# Reshaping a minibinder for a Chloroflexota cysteine methyltransferase

The target was a cysteine methyltransferase from Chloroflexota, or possibly one domain of it.

Target sequence: MPPCPPDRTTWTALSLFERIHLVVACVPPGNVATYGQIAIIACGTIRGARTVGWSLHGLTDAQAEVIPWWRIINAQGRISTSCREHSAELQRQLLEAEGIVFDANGRTSLADYAWPVASEAMFFAQLSST

The site was mostly helical, with hydrophobic side chains such as Leu16, Phe17 and Trp54 alongside small residues and several arginines, including Arg47 and Arg50. An 84-residue minibinder faced it with its third, fourth and fifth helices.

Starting binder sequence: SNLSPAEQLAAIFRALVKTMSDKELAQLFVAFLDGLSKAEQIEVARRVNDEPDDFGLTEEQADVAFRNAQEKFSEAELHEIYQA

Structure prediction before any mutation:
């Protein structure tokens, strides 16, 4: 995987799905991000949120081991019930292992846990972690 | 009838969505798209993505409808679908 954030030459060469996967891979353990948040960064518009979901739904088993798909939840702070191959219970277990807390209604606090990177500008302003 | 493909799909969803499982909804959308030209597929998909309530769908149901449709579109076509 390229570093987080990648340089602009690397980013320009990535396909749409490669961009989505890279941005998702940048969400650290202990945070969550919404589909719309990823779409703003990777697709340039919140209107790409469904495309983010499709991309994550289509991950191979090998990709799903290294791309942290479980950190992406909906804008209400809930795990999507339309998760394709992965049960909502598995996703919840993975998030709880990283310290995310869900209430009795299955909702987590985006105020407490949301990845604070909410724009392309913020994404590229991060220091490289590679 | 003289309905556009989008109007035809909206009529179908409004009639049937309350009785459909998620699997059936996703399969219906792909089956409907299979009968259209590529340009028509993109226009219908764009409208479902942008205005699901015109089709009688909630936002979650629109997500379900697209579950199987990603295989019909290249990345460039997906870009067209979500660009305004």
């Amino acid at each position: 995987m390229p570093p987080c954030p990648p340089d602009r030459t690397t980013w320009t060469a990535l396909s749409l799905f490669e961009r989505i996967h890279l941005v998702v891979a940048c969400v650290p353990p202990g945070n969550v991000a919404t589909y719309g948040q990823i779409a703003i960064i990777a697709c340039g518009t919140i209107r790409g949120a469904r495309t983010v979901g499709w991309s994550l739904h289509g991950l191979t088993d090998a990709q799903a081991e290294v791309i942290p798909w479980w950190r992406i939840i909906n804008a209400q702070g809930r795990i999507s019930t339309s998760c394709r191959e992965h049960s909502a219970e598995l996703q919840r277990q993975l998030l709880e292992a990283e310290g995310i807390v869900f209430d009795a209604n299955g909702r987590t606090s985006l105020a407490d846990y949301a990845w604070p990177v909410a724009s392309e500008a913020m994404f590229f302003a991060q220091l490289s972690s590679t | 009838s003289n309905l556009s493909p989008a109007e035809q799909l909206a009529a179908i969803f409004r009639a049937l969505v309350k009785t459909m499982s998620d699997k059936e909804l996703a399969q219906l959308f792909v089956a409907f798209l299979d009968g259209l030209s590529k340009a028509e597929q993109i226009e219908v998909a764009r409208r479902v993505n942008d205005e699901p309530d015109d089709f009688g769908l909630t936002e979650e149901q629109a997500d379900v409808a697209f579950r199987n449709a990603q295989e019909k579109f290249s990345e460039a076509e997906l870009h067209e679908i979500y660009q305004a």

All structures and effects here came from computational prediction rather than measurement, and real binding may differ. Each design made one substitution in the running best, initially the starting binder, and was compared with it.

## Design 1: Tyr82Met

Tyr82, in the binder's fifth helix, lay against target Leu16, Cys43, Thr45, Arg47, Gly48 and Thr51, with a backbone hydrogen bond to Arg47. Methionine brought a large predicted gain, and this design became the running best.

Met82 kept most of that packing, though not the Leu16 contact or the hydrogen bond, and binder Arg67 and Gln83 also lost contacts. The contacts alone did not explain the gain, but a slender, flexible side chain may fit this patch better than a rigid ring.

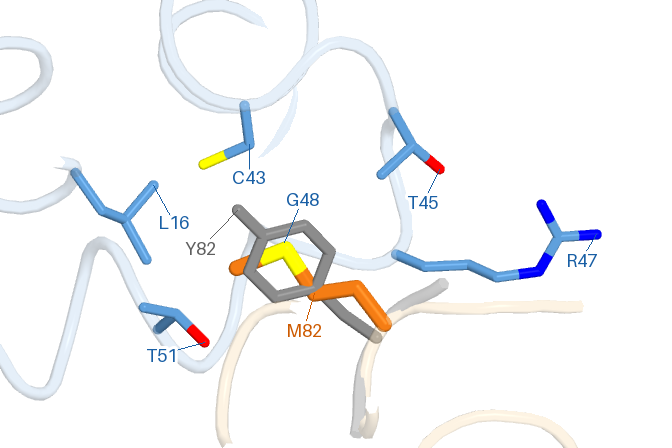
Tyr82Met, with the old side chain in gray, the new one in orange, and target Leu16, Cys43, Thr45, Arg47, Gly48 and Thr51 in blue. Each close-up shows one of several predicted models, with close polar atoms joined by dashes; the text counts only contacts that most of the models share.

## Design 2: His79Glu

One turn back along the helix, binder His79 rested on target Leu16. With glutamate there, the prediction was essentially unchanged, and histidine stayed. Glu79 also rested on Leu16, suggesting that either side chain could supply this contact.

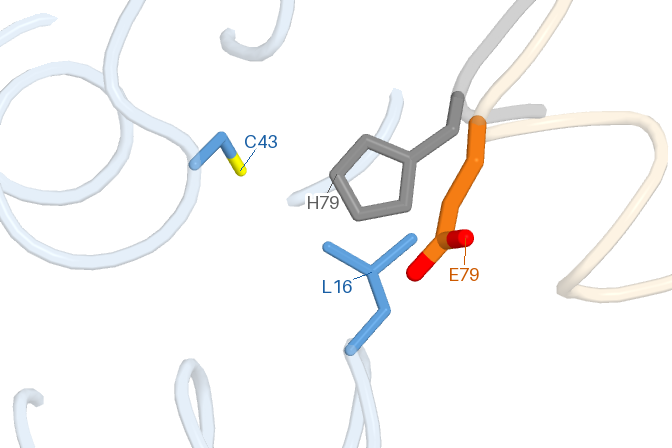
His79Glu beside target Leu16 and Cys43.

## Design 3: Asp63Gln

Asp63, in the binder's fourth helix, sat against target Arg50 and formed a salt bridge with it. The predicted effect of glutamine was strongly negative.

Gln63 touched target Arg50 and Ser82 and hydrogen-bonded to the Arg50 backbone, but a neutral amide probably could not make up for the missing charge pair. Binder Glu75 and Leu78 also lost their packing against target Phe17.

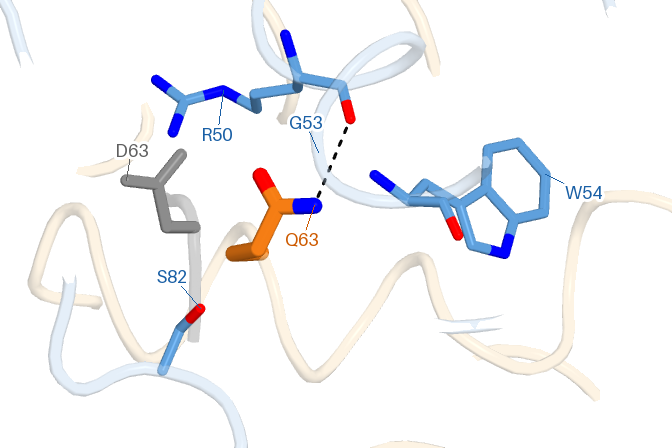
Asp63Gln with target Arg50, Gly53, Trp54 and Ser82.

## Design 4: Gln70Phe

Farther along the fourth helix, binder Gln70 leaned on target Trp54. Replacing it with phenylalanine gave a predicted gain, and the substitution joined Tyr82Met in the running best.

Phe70 reached target Arg50 and Thr51 as well as Trp54. Its binder neighbors adjusted: Phe66 settled against Arg50, and Glu71 met Trp54 as Phe66 and Leu78 left it. The broad aromatic ring probably covered this surface better than a polar amide.

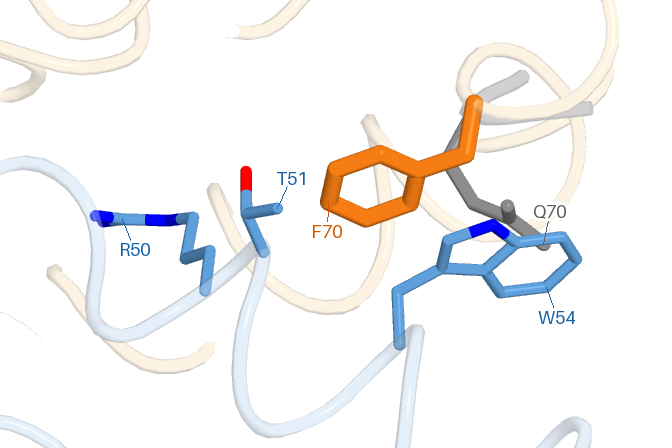
Gln70Phe among target Arg50, Thr51 and Trp54.

## Design 5: Glu59Met

Binder Glu59, also in the fourth helix, held target Arg50 through a salt bridge and a backbone hydrogen bond. Methionine made little predicted difference and was not kept.

The salt bridge disappeared while the backbone bond survived. This charge seemed dispensable, perhaps because binder Asp63 already paired with the same arginine.

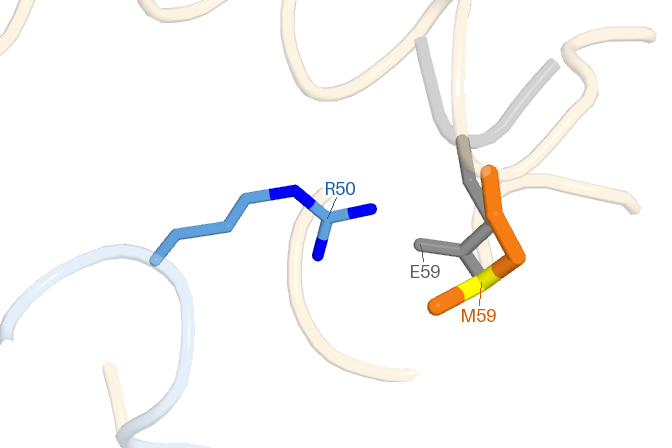
Glu59Met next to target Arg50.

## Design 6: Phe70Glu

Glutamate replaced the binder's Phe70 ring, which spanned target Arg50, Thr51 and Trp54. The result was a large predicted loss.

Glu70 only grazed Trp54, and binder Glu75 lost its packing against target Phe17. Despite the nearby arginine, no salt bridge formed, so this position appeared to need nonpolar bulk more than negative charge.

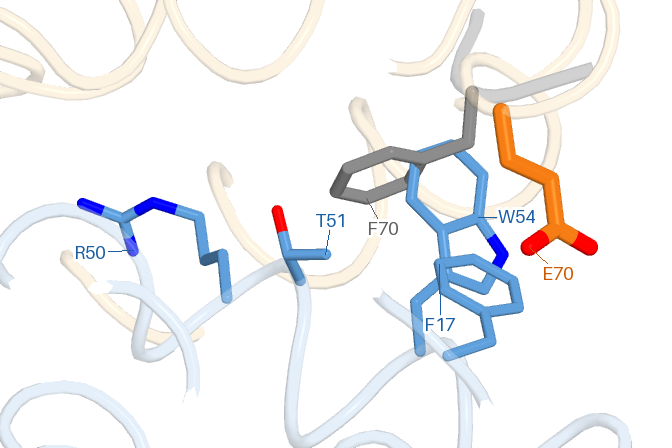
Phe70Glu with target Phe17, Arg50, Thr51 and Trp54.

## Design 7: Ala62Tyr

Ala62, in the binder's fourth helix, made only glancing contact with target Arg50. Enlarging it to tyrosine had a sharply negative predicted effect.

Tyr62 did pack against Arg50, but in the binder's third helix Asn49 lost its hydrogen bonds to that arginine, and Asp50 lost its packing against target Arg47. The ring probably crowded an arrangement worth more than the contact it added.

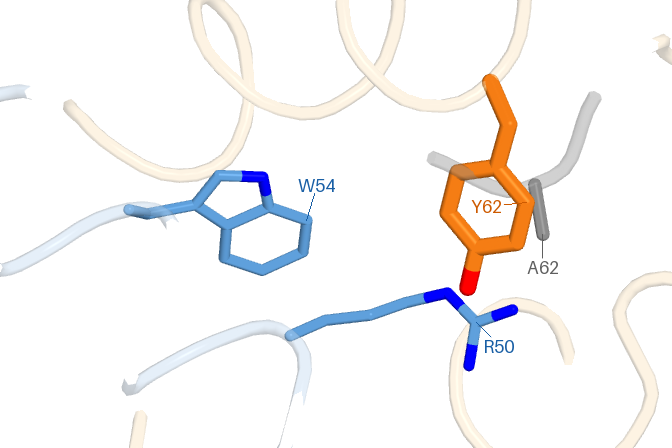
Ala62Tyr near target Arg50 and Trp54.

## Design 8: His79Tyr

In the running best, binder His79 now only brushed target Leu16 and Cys43. Tyrosine left the prediction about level and was not carried forward.

The larger ring lay more fully against Leu16, while binder Glu75 lost its hydrogen bond to the backbone of target Phe17. The two changes may have offset each other.

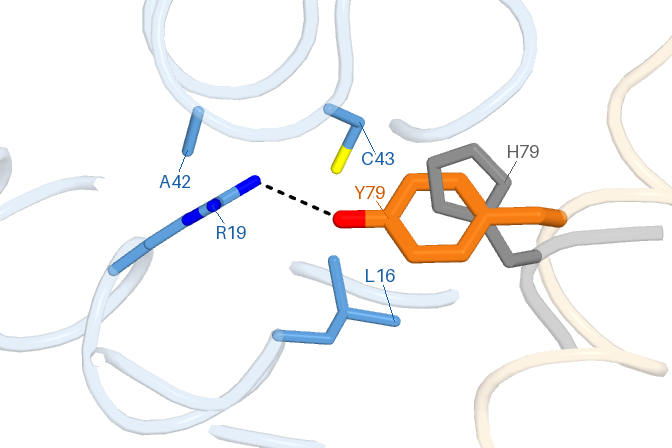
His79Tyr with target Leu16, Arg19, Ala42 and Cys43.

## Design 9: Met82Glu

Binder Met82 nestled among target Cys43, Thr45, Arg47, Gly48 and Thr51. Glutamate, similar in length but charged, produced a large predicted loss.

Glu82 still touched Cys43, Arg47 and Gly48 and made a hydrogen bond to Thr51. That bond probably did not repay the cost of drawing a carboxylate out of water.

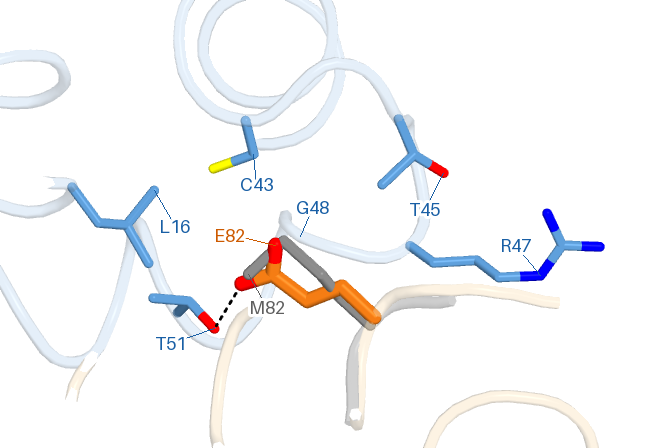
Met82Glu amid target Leu16, Cys43, Thr45, Arg47, Gly48 and Thr51.

## Design 10: Arg67Gln

Arg67, in the binder's fourth helix, sat close to another positive charge, target Arg84. The predicted effect of glutamine was neutral, so arginine remained.

Gln67 removed the like-charge pairing and lightly touched target Trp54 and Arg84. Any repulsion had probably been mild, as it can be between flexible side chains in water.

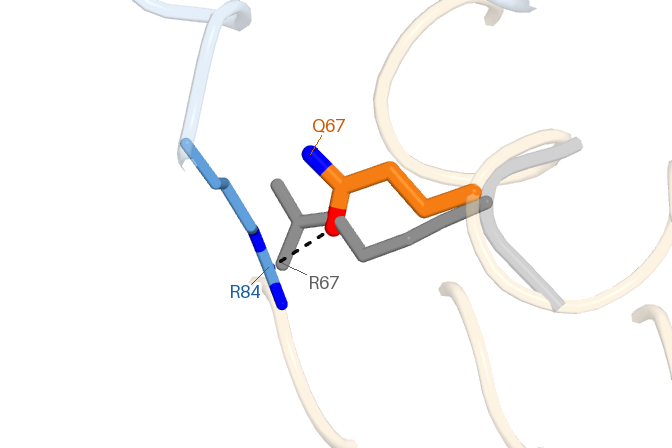
Arg67Gln opposite target Arg84.

## Design 11: Met82Asp

Aspartate was next to replace binder Met82 in the patch formed by target Cys43, Thr45, Arg47, Gly48 and Thr51. A steep predicted loss followed.

Asp82 hydrogen-bonded to Thr51 but retained none of the packing, and binder Asn49, Asp50 and Glu59 lost contacts with target Arg47 or Arg50. Together with the glutamate result, this suggested that the patch preferred a nonpolar side chain long enough to fill it.

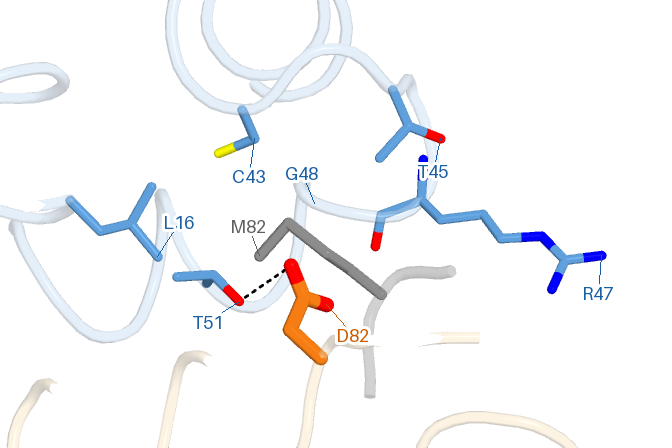
Met82Asp with target Leu16, Cys43, Thr45, Arg47, Gly48 and Thr51.

## Design 12: Leu78Lys

Leu78, in the binder's fifth helix, made a hydrophobic contact with target Phe17. For lysine, the predicted effect was strongly negative.

Lys78 lay against target Leu16 instead. Binder Glu75 lost both its packing and its hydrogen bond with Phe17, and binder Met82 came away from target Thr51. Leucine may have helped seat the whole helix in a way the charged lysine could not.

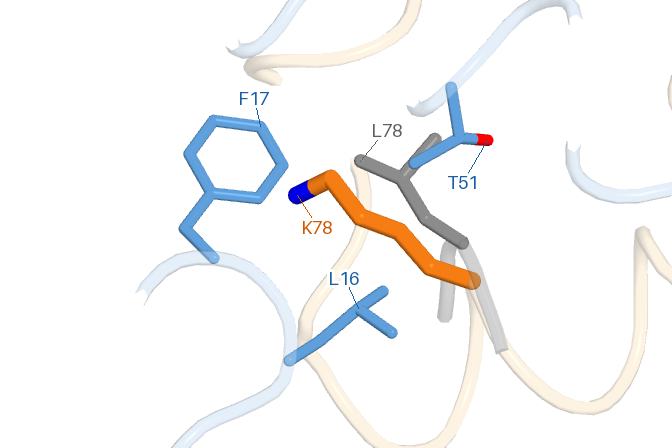
Leu78Lys beside target Leu16, Phe17 and Thr51.

## Design 13: Glu75Arg

Binder Glu75, in the fifth helix, lay against target Leu16 and Phe17 and hydrogen-bonded to the backbone of both. Reversing its charge with arginine caused a large predicted loss.

Arg75 could not be placed reliably, so its contacts were unknown. A plausible explanation is that glutamate accepted hydrogen bonds from backbone NH groups, something an arginine side chain cannot do.

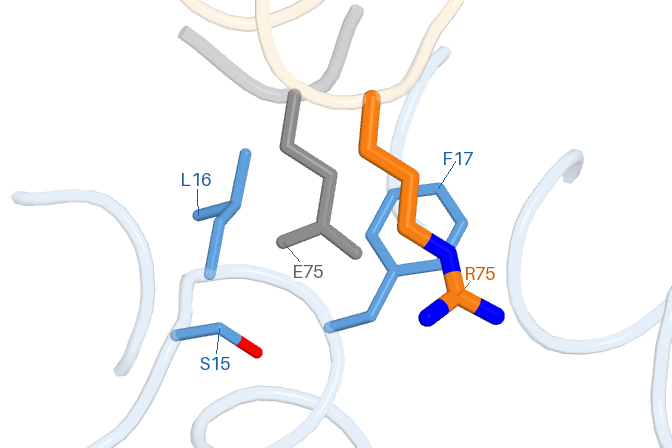
Glu75Arg with target Ser15, Leu16 and Phe17.

## Design 14: Glu71Gly

Glycine removed the side chain of binder Glu71, which reached from the fourth helix to target Trp54. The prediction hardly moved, and the running best kept its glutamate.

Gly71 had only a faint contact with Trp54. The lost packing apparently mattered little, perhaps because binder Phe70 still covered the tryptophan.

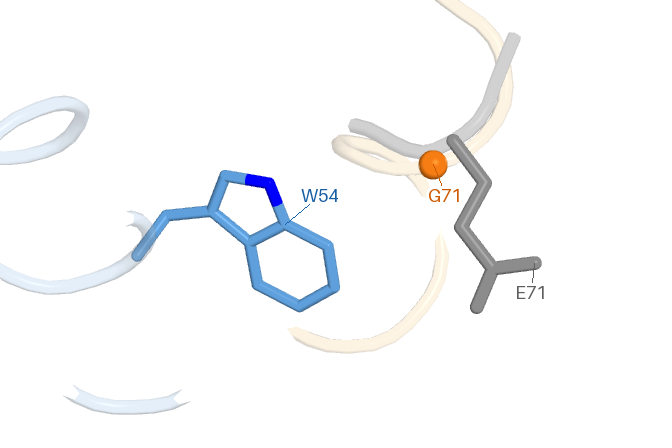
Glu71Gly next to target Trp54.

## Design 15: Glu75Val

Valine took the place of binder Glu75, which both packed against target Leu16 and Phe17 and bonded to their backbone. The predicted effect was heavily negative.

Val75 made no hydrogen bonds to the target and scarcely reached Leu16. Even beside hydrophobic residues, this position seemed to require length and a hydrogen-bond acceptor.

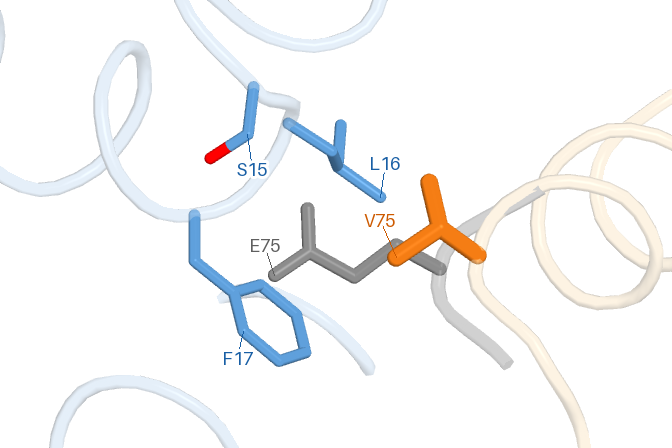
Glu75Val near target Ser15, Leu16 and Phe17.

## Design 16: Phe70Pro

Binder Phe70, lying across target Arg50, Thr51 and Trp54, was changed to proline. This led to a large predicted loss.

Pro70 retained only the Trp54 contact, again pointing to the value of the aromatic ring's reach. Proline also lacks a backbone NH and may have strained the fourth helix.

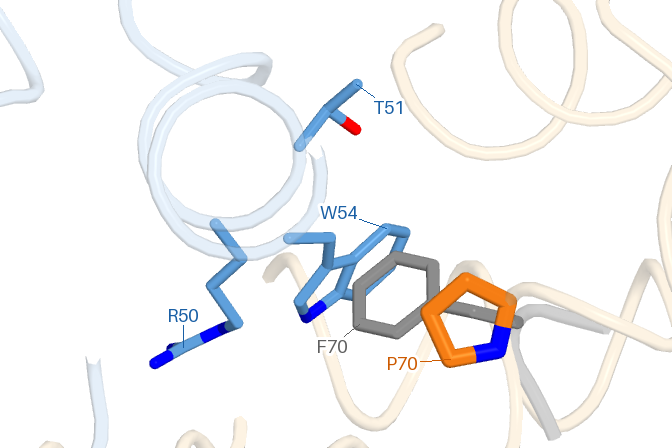
Phe70Pro among target Arg50, Thr51 and Trp54.

## Design 17: His79Glu

Glutamate was tried again at binder position 79, now in a running best that carried Phe70 and whose His79 just skimmed target Leu16 and Cys43. The predicted effect was positive, and the substitution was kept.

Glu79 formed a salt bridge with target Arg19, the likely source of the gain. That bridge had not appeared in design 2. The backgrounds differed only by Gln70Phe, which may have subtly changed how the binder sat, though the contacts did not establish how.

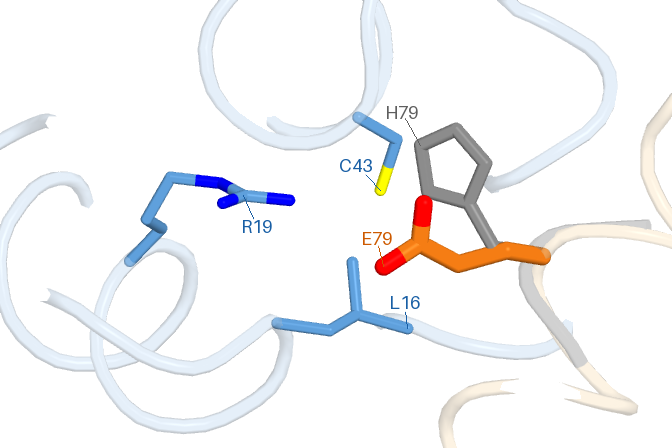
His79Glu with target Leu16, Arg19 and Cys43.

## Design 18: Glu75Asp

Binder Glu75 now hydrogen-bonded to target Ser15, in addition to its packing and backbone bonds with Leu16 and Phe17. Aspartate, equally charged but one carbon shorter, gave a large predicted loss.

Asp75 touched Leu16 but made none of those hydrogen bonds, and the bridge from binder Glu79 to target Arg19 was lost too. Charge alone was apparently not enough without glutamate's reach.

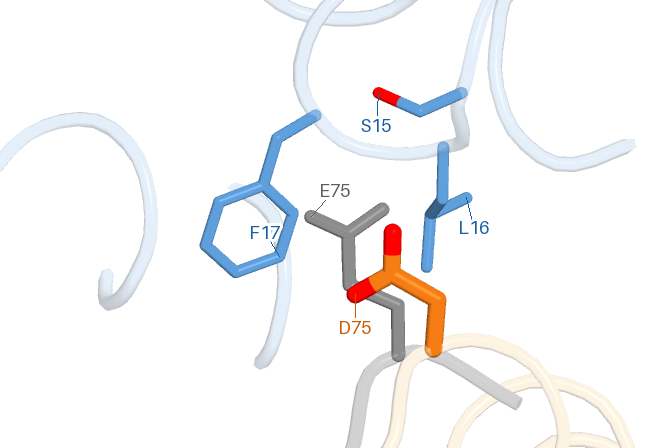
Glu75Asp beside target Ser15, Leu16 and Phe17.

## The resulting binder: Gln70Phe + His79Glu + Tyr82Met

Design 17 was the best overall, with a large predicted gain over the starting binder and a confidently modelled interface.

Final binder sequence: SNLSPAEQLAAIFRALVKTMSDKELAQLFVAFLDGLSKAEQIEVARRVNDEPDDFGLTEEQADVAFRNAFEKFSEAELEEIMQA

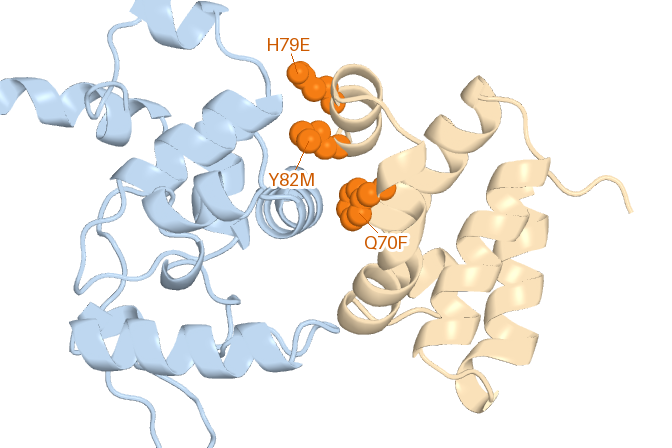
The final complex, with the target in pale blue, the binder in pale orange, and the side chains of Gln70Phe + His79Glu + Tyr82Met as orange spheres.

## What this target wants from a binder

The predictions favored hydrophobic side chains at three binder positions: a flexible methionine at 82 for the patch around target Cys43 and Gly48, phenylalanine at 70 across target Arg50, Thr51 and Trp54, and leucine at 78 against target Phe17.

They also favored precisely placed acids. Binder Glu75 reached the backbone of target Leu16 and Phe17, and binder Asp63 paired with target Arg50. Once Phe70 was present, binder Glu79 added a bridge to target Arg19. Binder Asn49 and Asp50 engaged target Arg47, and Asn49 also Arg50, though neither was tested directly. Binder positions 59, 67 and 71 each tolerated the one substitution tried.

The predictions argued against acids at binder positions 70 and 82, proline at 70, lysine at 78, glutamine at 63, and a bulky ring at 62. At 75, arginine, valine and even aspartate all brought large predicted losses, suggesting that this target needs both the carboxylate and the full length of glutamate there.